The binder covers a mostly helical patch of the bacterial small ribosomal subunit protein bS20, where charged and polar side chains surround a few nonpolar ones.

Target sequence: MTQVPEVIEIPNIRSAEKRMRQNEKRWRLNRTRKIALKSVIRQIRLHLASQDKESARSLLPELAQAADKAARHHTIHKNKASRIKSRWTKKVESL

The starting antibody Fv, with each chain numbered sequentially: VH: EVQLQQSGAELVKPGASVKLSCTASGFTLTNYWMHWVKQRPEQGLEWIGRIYPEYGWIKYDPKFQGKATITADTSSNSAYLQLSSLTSEDTAVYYCSREDPLYGLLYWGQGTLVTVSA VL: DIQMTQSPSSLSASLGGKVTITCKASQDIRQGLAWYQHKPGKGPRLLIHYADELAPGIPSRFSGSGSGRDYSFSISNLEPEDIATYYCLQYFPGYTFGGGTKLEIK

Computed backbone of the complex, before any changes:
């Protein structure tokens, strides 16, 4: 049995502060996922520029994992994740 | 925990061959580039070559073509470096390393000393 | 293929000081460059990758910079544990270590 409730404004203030902290955490996680995806893409570009098809191909599973993780957590749309995987696979295989 | 355990020190005669091992624990080496690096005090670190075990892709530094043979055995989760026609120039510590897709040569074995002496 | 010229070959510095080591590539390597610490009896330790990004667990007193062919690596607030040999490694394309720099703390 709960005690007599406190002034109603205190619970609303605490709820708003909790939502702000959660939103900041989500923003940081989304940025981290975008940075990880960009890092893999940067590496693939580096290897394509050096004509190193094998190194680029070895990164395609990592690219797929990073893109799918970003889509699963709504950092990017699933259609964008599919385009990223397809387009970079084509670029690597056409080398 | 990613770990690479290398075989013990070798004392070998000129003209012989030696095969060094690097056994992975905490991961399976099948889908990782495995590298070999030579370390001599006066020459510093020298890259020997690498292998991608799943597809058998192998690349050597030109200086080590004909000297080094890199192989892998996924059933034992191990990579190998064979050095042939040993000379005093081959006396060195040999390291294996697992490439990390984001950080490059991040994980290293403890090294194996090979001493070539008559 | 790509040659890496690392300077100096050795250097000596005081505790708490700062040192800078350079590597010059024979061609543009597009920041495909790493810095390693090597101590006897241990495998090399990755400090910096992509020319200026810290590896996991590496303190910020280590830093890297550069682009094109010219790269620098610095250690500030030198500690006794920093006694080691340091190497750059270019990895675009191929793999080429610099000649190394032996650091002594006096």
């Amino acid at each position: 049995m709960t005690q007599v409730p406190e002034v109603i404004e205190i619970p609303n203030i605490r709820s708003a502060e909790k939502r702000m902290r959660q939103n900041e955490k989500r923003w940081r996680l989304n940025r981290t996922r975008k940075i990880a995806l960009k890092s893999v893409i940067r590496q693939i570009r580096l290897h394509l520029a050096s004509q190193d098809k094998e190194s680029a191909r070895s990164l395609l599973p990592e690219l797929a994992q990073a893109a799918d993780k970003a889509a699963r957590h709504h950092t990017i749309h699933k259609n964008k994740a599919s385009r990223i995987k397809s387009r970079w696979t084509k670029k690597v295989e056409s080398l | 925990e990613v770990q690479l355990q290398q075989s013990g020190a070798e004392l070998v005669k000129p003209g012989a061959s030696v095969k060094l091992s690097c056994t992975a624990s905490g991961f399976t080496l099948t889908n990782y580039w495995m590298h070999w690096v030579k370390q001599r005090p006066e020459q510093g670190l020298e890259w020997i070559g690498r292998i991608y075990p799943e597809y058998g892709w192998i690349k050597y530094d030109p200086k080590f073509q004909g000297k080094a043979t890199i192989t892998a055995d996924t059933s034992s989760n191990s990579a190998y470096l064979q050095l042939s026609s040993l000379t005093s120039e081959d006396t060195a510590v040999y390291y294996c390393s697992r490439e990390d897709p984001l950080y490059g040569l991040l994980y290293w074995g403890q090294g194996t000393l090979v001493t070539v002496s008559a | 293929d790509i040659q890496m010229t690392q300077s100096p070959s050795s250097l000596s510095a005081s505790l708490g000081g700062k040192v800078t080591i350079t590597c010059k590539a024979s061609q543009d390597i597009r920041q495909g460059l790493a810095w390693y610490q090597h101590k006897p009896g241990k495998g090399p330790r990755l400090l910096i990758h992509y020319a200026d990004e810290l590896a996991p667990g590496i303190p910020s007193r280590f830093s890297g910079s550069g682009s094109g062919r010219d790269y620098s690596f610095s250690i500030s607030n030198l500690e006794p544990e920093d006694i080691a040999t340091y190497y750059c490694l270019q990895y675009f394309p191929g793999y080429t270590f610099g000649g190394g720099t032996k650091l002594e703390i006096k």

The patch runs along one target helix from S39 to S50, through a loop at D52, and along another helix from E54 to E62. All structures here are computed, and each verdict on binding is a prediction from a modeled interface, not a measurement. Every variant is compared with the parent, the best design up to that point.

The first variant combines heavy L102F with light E53Q and F92Y. In the parent, heavy L102 rests on target S39, light E53 forms a salt bridge with target R42, and light F92 covers target L46, A49 and S50. What is the predicted binding consequence?

Result: Decline, and a steep one. The model cannot place this variant reliably. Added bulk and a lost charge pair are both plausible causes, but their effects cannot be separated.

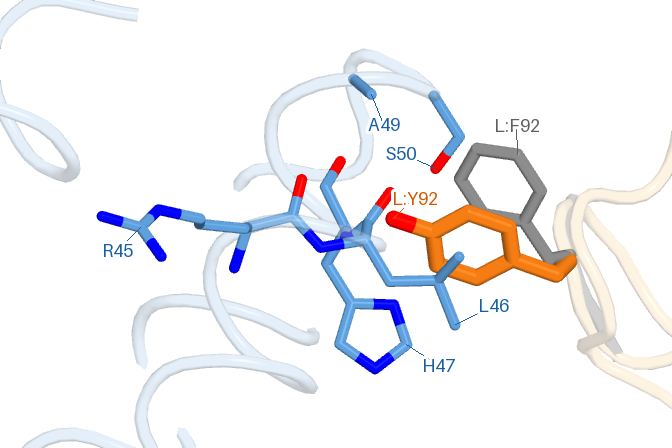
Light F92Y laid onto the parent's pose near target L46, A49 and S50, with the old side chain gray, the new one orange and target residues blue. Dashes in these pictures mark polar contacts in a single prediction; the text follows the consensus of the predictions, so the two can differ.

Heavy Y55G in CDR-H2 and light G94S in CDR-L3 replace residues that have no lasting contact with the target. What is the binding verdict from the model?

Result: Favorable, with stronger binding predicted, so both are carried forward. Neither new residue engages the target, and heavy W33 loses contact with target E54. The contacts do not explain the gain.

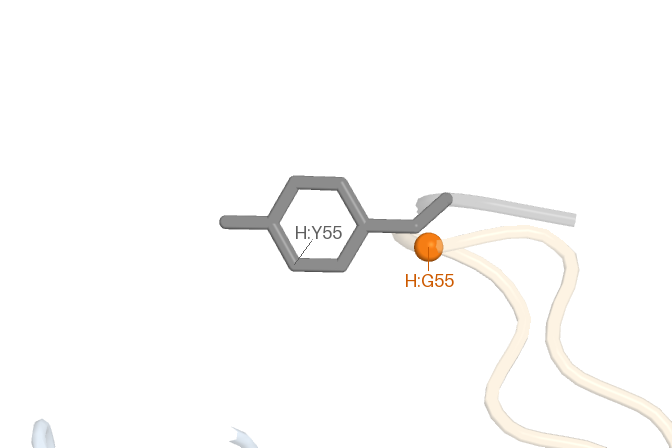
Heavy Y55G, with no target residue near enough to draw.

Light R30 in CDR-L1 lies against target L46. Does R30H make the modeled association less stable?

Result: No, predicted stability is about the same, and the parent stays. Histidine also reaches L46, which suggests this contact does not need arginine's charge.

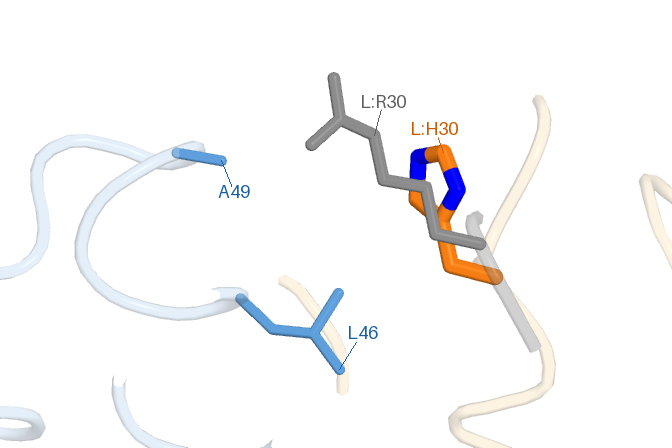
Light R30H beside target L46 and A49.

Heavy K59N comes with light F92D and P93V. Heavy K59 pairs with target D52, light F92 covers target L46 and S50, and light P93 grazes S50. Which word describes the expected effect on binding?

Result: Decline, by a wide margin, with no dependable placement on the target. Removing a salt bridge and setting a carboxylate against leucine could each be costly, though no substitution is isolated.

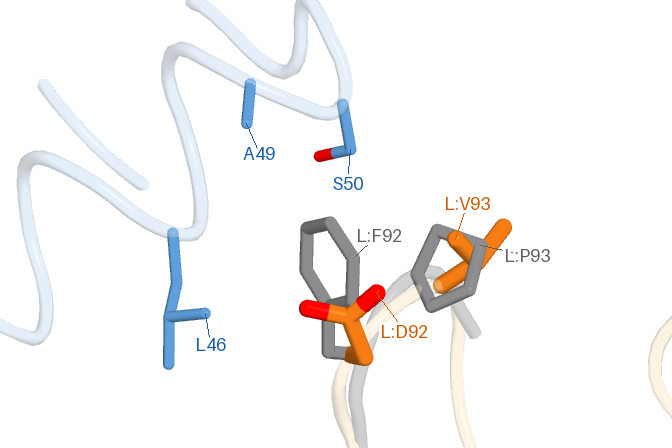
Light F92D and P93V laid onto the parent's pose near target L46, A49 and S50.

Heavy E54 in CDR-H2 makes no sustained contact with the target. What is the predicted verdict on E54G?

Result: Indifferent, with no real change in computed binding, so it is not kept. Glycine makes no contact either, and the acidic side chain appears dispensable.

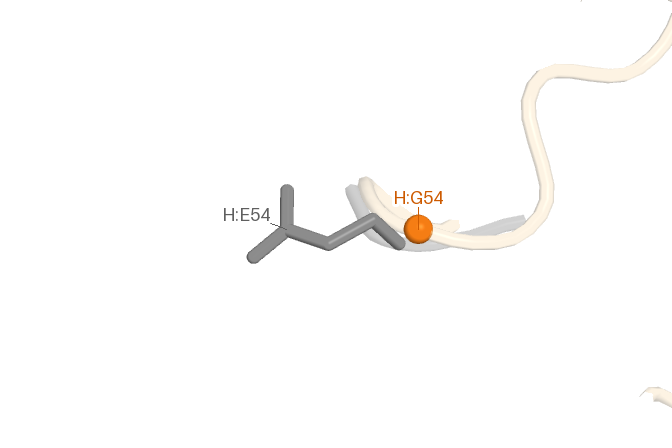
Heavy E54G, with no target residue within drawing range.

Light D52 in CDR-L2 also stays clear of the target. Does D52N, which trades its charge for a neutral amide, destabilize the modeled complex?

Result: No, association is predicted to become more stable, and this variant becomes the parent. The asparagine forms no lasting contact, while light Y50 loses its hydrogen bond and packing with target Q43. Any benefit is presumably indirect, since these contacts do not account for it.

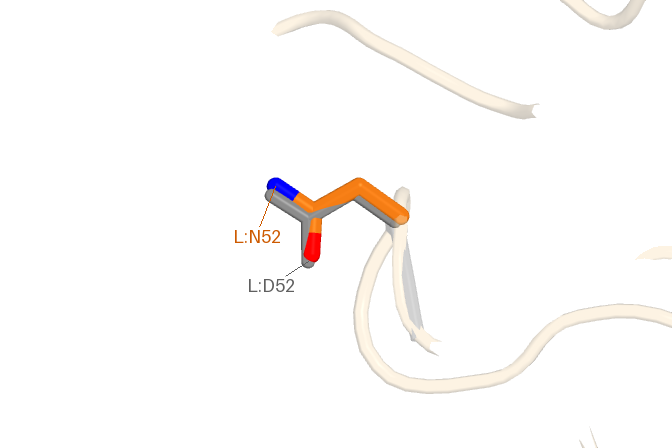
Light D52N, with no target residue close enough to show.

Light P93 in CDR-L3 only brushes target S50. What does P93K do to predicted binding?

Result: Improvement, and lysine is carried forward. It too only brushes S50, but the backbone of light F92 gains a hydrogen bond to that serine, and light Y50 gains one to the backbone of target Q43. Releasing proline's constraint may let the loop settle more favorably.

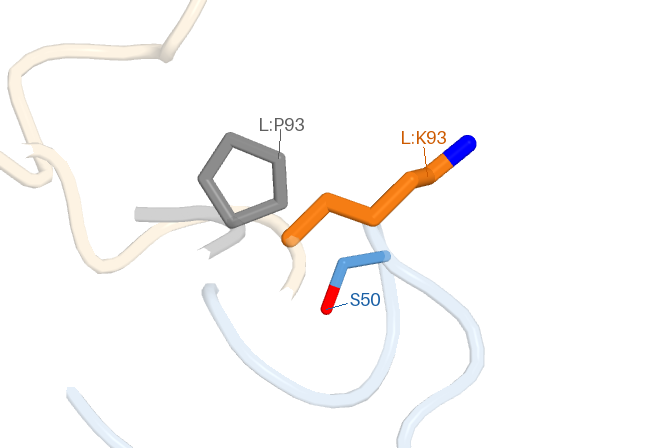
Light P93K beside target S50.

Heavy W57 in CDR-H2 spreads across target E54, R57 and S58. How does the model judge W57N?

Result: Indifferent, as predicted binding hardly moves, and the parent stays. Asparagine retains only E54, and light Y50 loses its bond to target Q43. The broad tryptophan contact apparently contributes less than its size suggests.

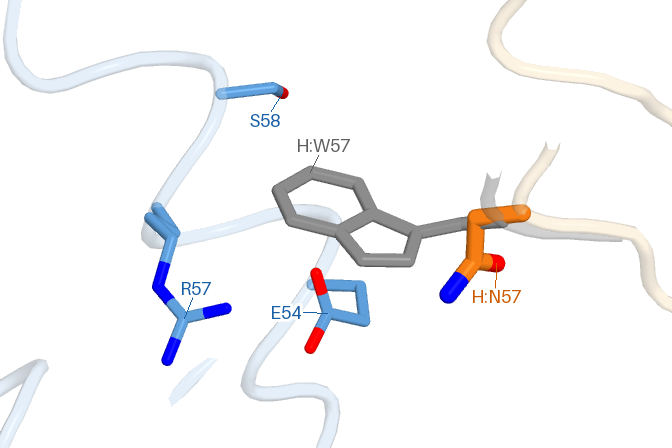
Heavy W57N facing target E54, R57 and S58.

Heavy P101V in CDR-H3 is paired with light F92R. The proline leans on target E62, while the phenylalanine covers target L46, A49 and S50 and bonds to S50 through its backbone. Is the association expected to become less stable?

Result: Yes, far less stable, and the model finds no convincing arrangement. Arginine may suit the nonpolar patch poorly, or valine may reshape CDR-H3.

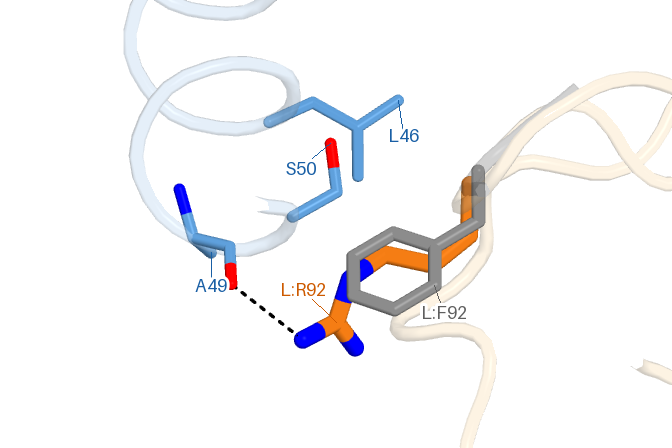
Light F92R near target L46, A49 and S50.

Heavy R50G comes with light E53Y and F92L. Heavy R50 forms a salt bridge with target D52 and a hydrogen bond with target S55, light E53 pairs with target R42, and light F92 spans target L46, A49 and S50. What verdict sums up the predicted change?

Result: Decline, so the parent stays. Glycine loses the arginine's contacts, tyrosine only skims R42, and leucine retains just L46 and the backbone bond to S50. Heavy K59 takes over D52 and S55, heavy L102 shifts from target V40 to A36, and light Y50 releases target Q43. The lysine may partly compensate, but the cost cannot be assigned to any one substitution.

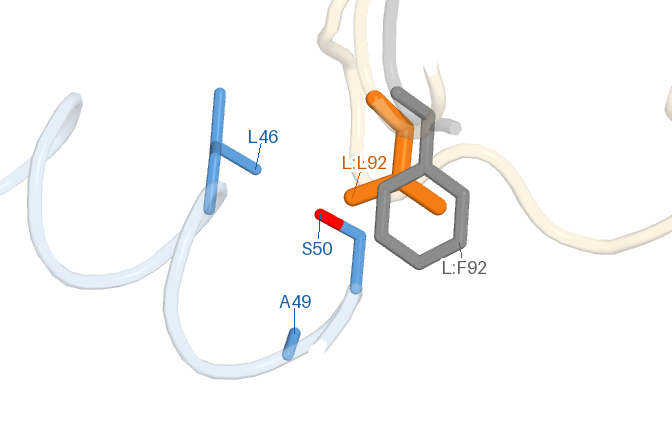
Light F92L against target L46, A49 and S50.

Light R30Y, G32D and Y91N arrive together. R30 now lies against target A49, while G32 grazes target L46 and Y91 presses on it. What is the computed binding verdict?

Result: Unfavorable, with much weaker binding predicted and no trustworthy placement. Making the surroundings of L46 more polar may be responsible, though this variant cannot single out a position.

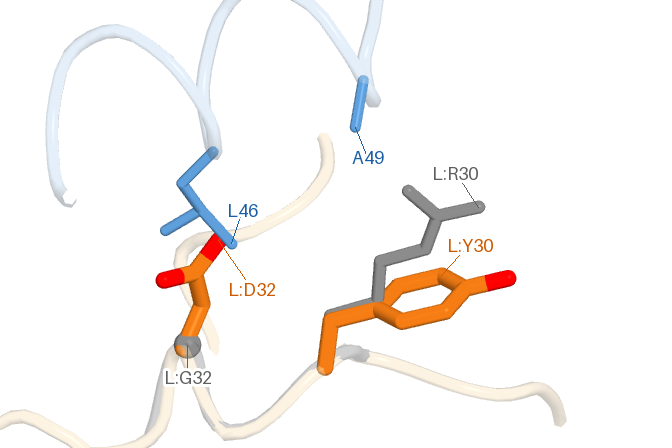
Light R30Y and G32D laid onto the parent's pose near target L46 and A49.

Light Y91Q alone replaces the CDR-L3 ring that meets target L46. Does it loosen the modeled association?

Result: No, predicted stability is about the same, and the parent is retained. Glutamine does not hold on to L46, and light Y50 loses its bond to target Q43. The tyrosine's contact seems expendable.

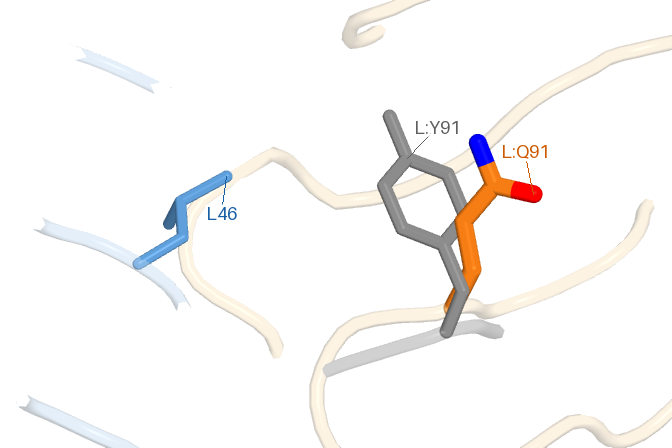
Light Y91Q near target L46.

Light G32D alone adds an acidic side chain where CDR-L1 just reaches target L46. What is the expected consequence for binding?

Result: Decline, and a severe one, with no reliable complex emerging. Glycine probably leaves room for the leucine, whereas aspartate would crowd it and bury a charge. This substitution could by itself explain the loss in the earlier variant containing it.

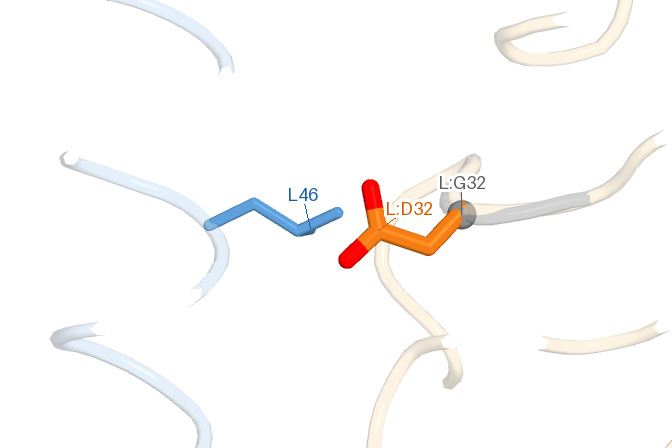
Light G32D laid onto the parent's pose beside target L46.

Light F92T puts a small, polar side chain in place of the ring covering target L46, A49 and S50. What verdict does the model give?

Result: Unfavorable, with weaker binding predicted, so phenylalanine stays. Threonine preserves the L46 contact and the backbone bond to S50 but no longer lies against A49 or S50, and light Y50 lets go of target Q43. Reduced nonpolar coverage is the likely reason, consistent with the leucine variant.

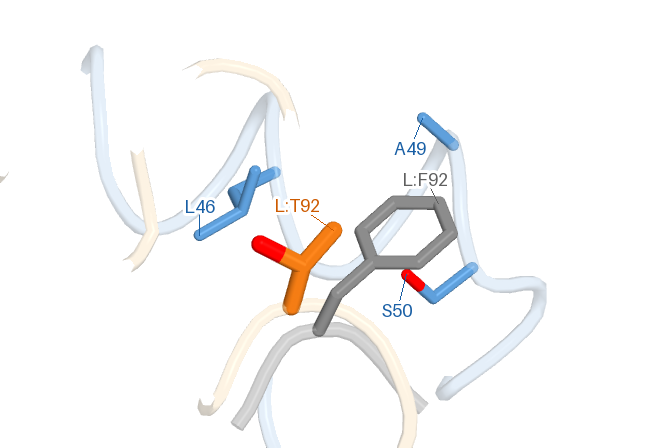
Light F92T beside target L46, A49 and S50.

Heavy E54G and light R30H return together with light Y95S. Of the original residues, only light R30 has a lasting contact, with target A49. Does this combination make the predicted association less stable?

Result: No, the modeled association becomes more stable, and all three are kept. Histidine lightly meets target L46 and A49, the glycine and serine stay clear, and light Y50 loses its bond to target Q43. These contacts do not explain the gain. E54G and R30H were each neutral on an earlier parent, but Y95S is never tested alone, so credit remains with the combination.

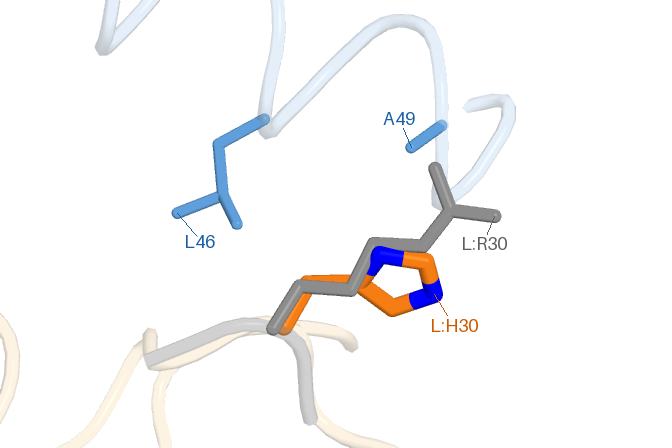
Light R30H near target L46 and A49.

This variant is the overall best and is predicted to bind far better than the start, with a confidently modeled interface. It carries heavy E54G and Y55G and light R30H, D52N, P93K, G94S and Y95S.

Final sequence: VH: EVQLQQSGAELVKPGASVKLSCTASGFTLTNYWMHWVKQRPEQGLEWIGRIYPGGGWIKYDPKFQGKATITADTSSNSAYLQLSSLTSEDTAVYYCSREDPLYGLLYWGQGTLVTVSA VL: DIQMTQSPSSLSASLGGKVTITCKASQDIHQGLAWYQHKPGKGPRLLIHYANELAPGIPSRFSGSGSGRDYSFSISNLEPEDIATYYCLQYFKSSTFGGGTKLEIK

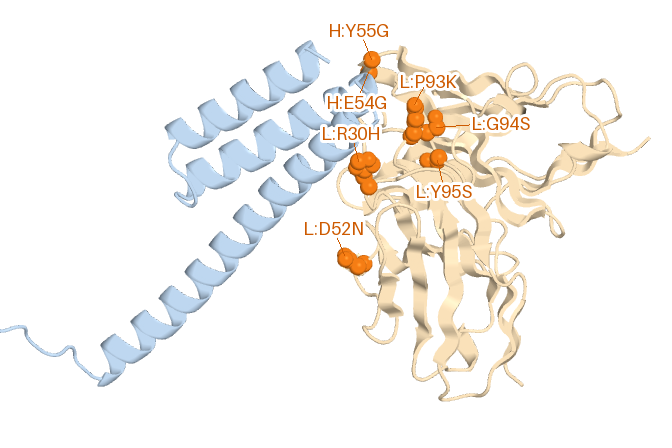
The final complex, with the target pale blue, the binder pale orange and side chains that differ from the start as orange spheres.

The predictions favor a broad nonpolar side chain at light 92 over target L46, A49 and S50, with glycine leaving room at light 32. They disfavor aspartate at light 32 and threonine at light 92, and every combination replacing light F92 also fares worse. The best model retains complementary charges, heavy R50 against target D52 and light E53 against target R42, though neither is tested alone. Aromatic heavy W33 and Y52 meet target S58, light Y50 rests on target R42, and nonpolar heavy P101 and L102 cover target E62, S39 and V40. Heavy W57, light Y91 and the bond from light Y50 to target Q43 appear more negotiable. Around this core, the predictions favor changes at positions with little direct contact, most clearly asparagine at light 52 and lysine at light 93.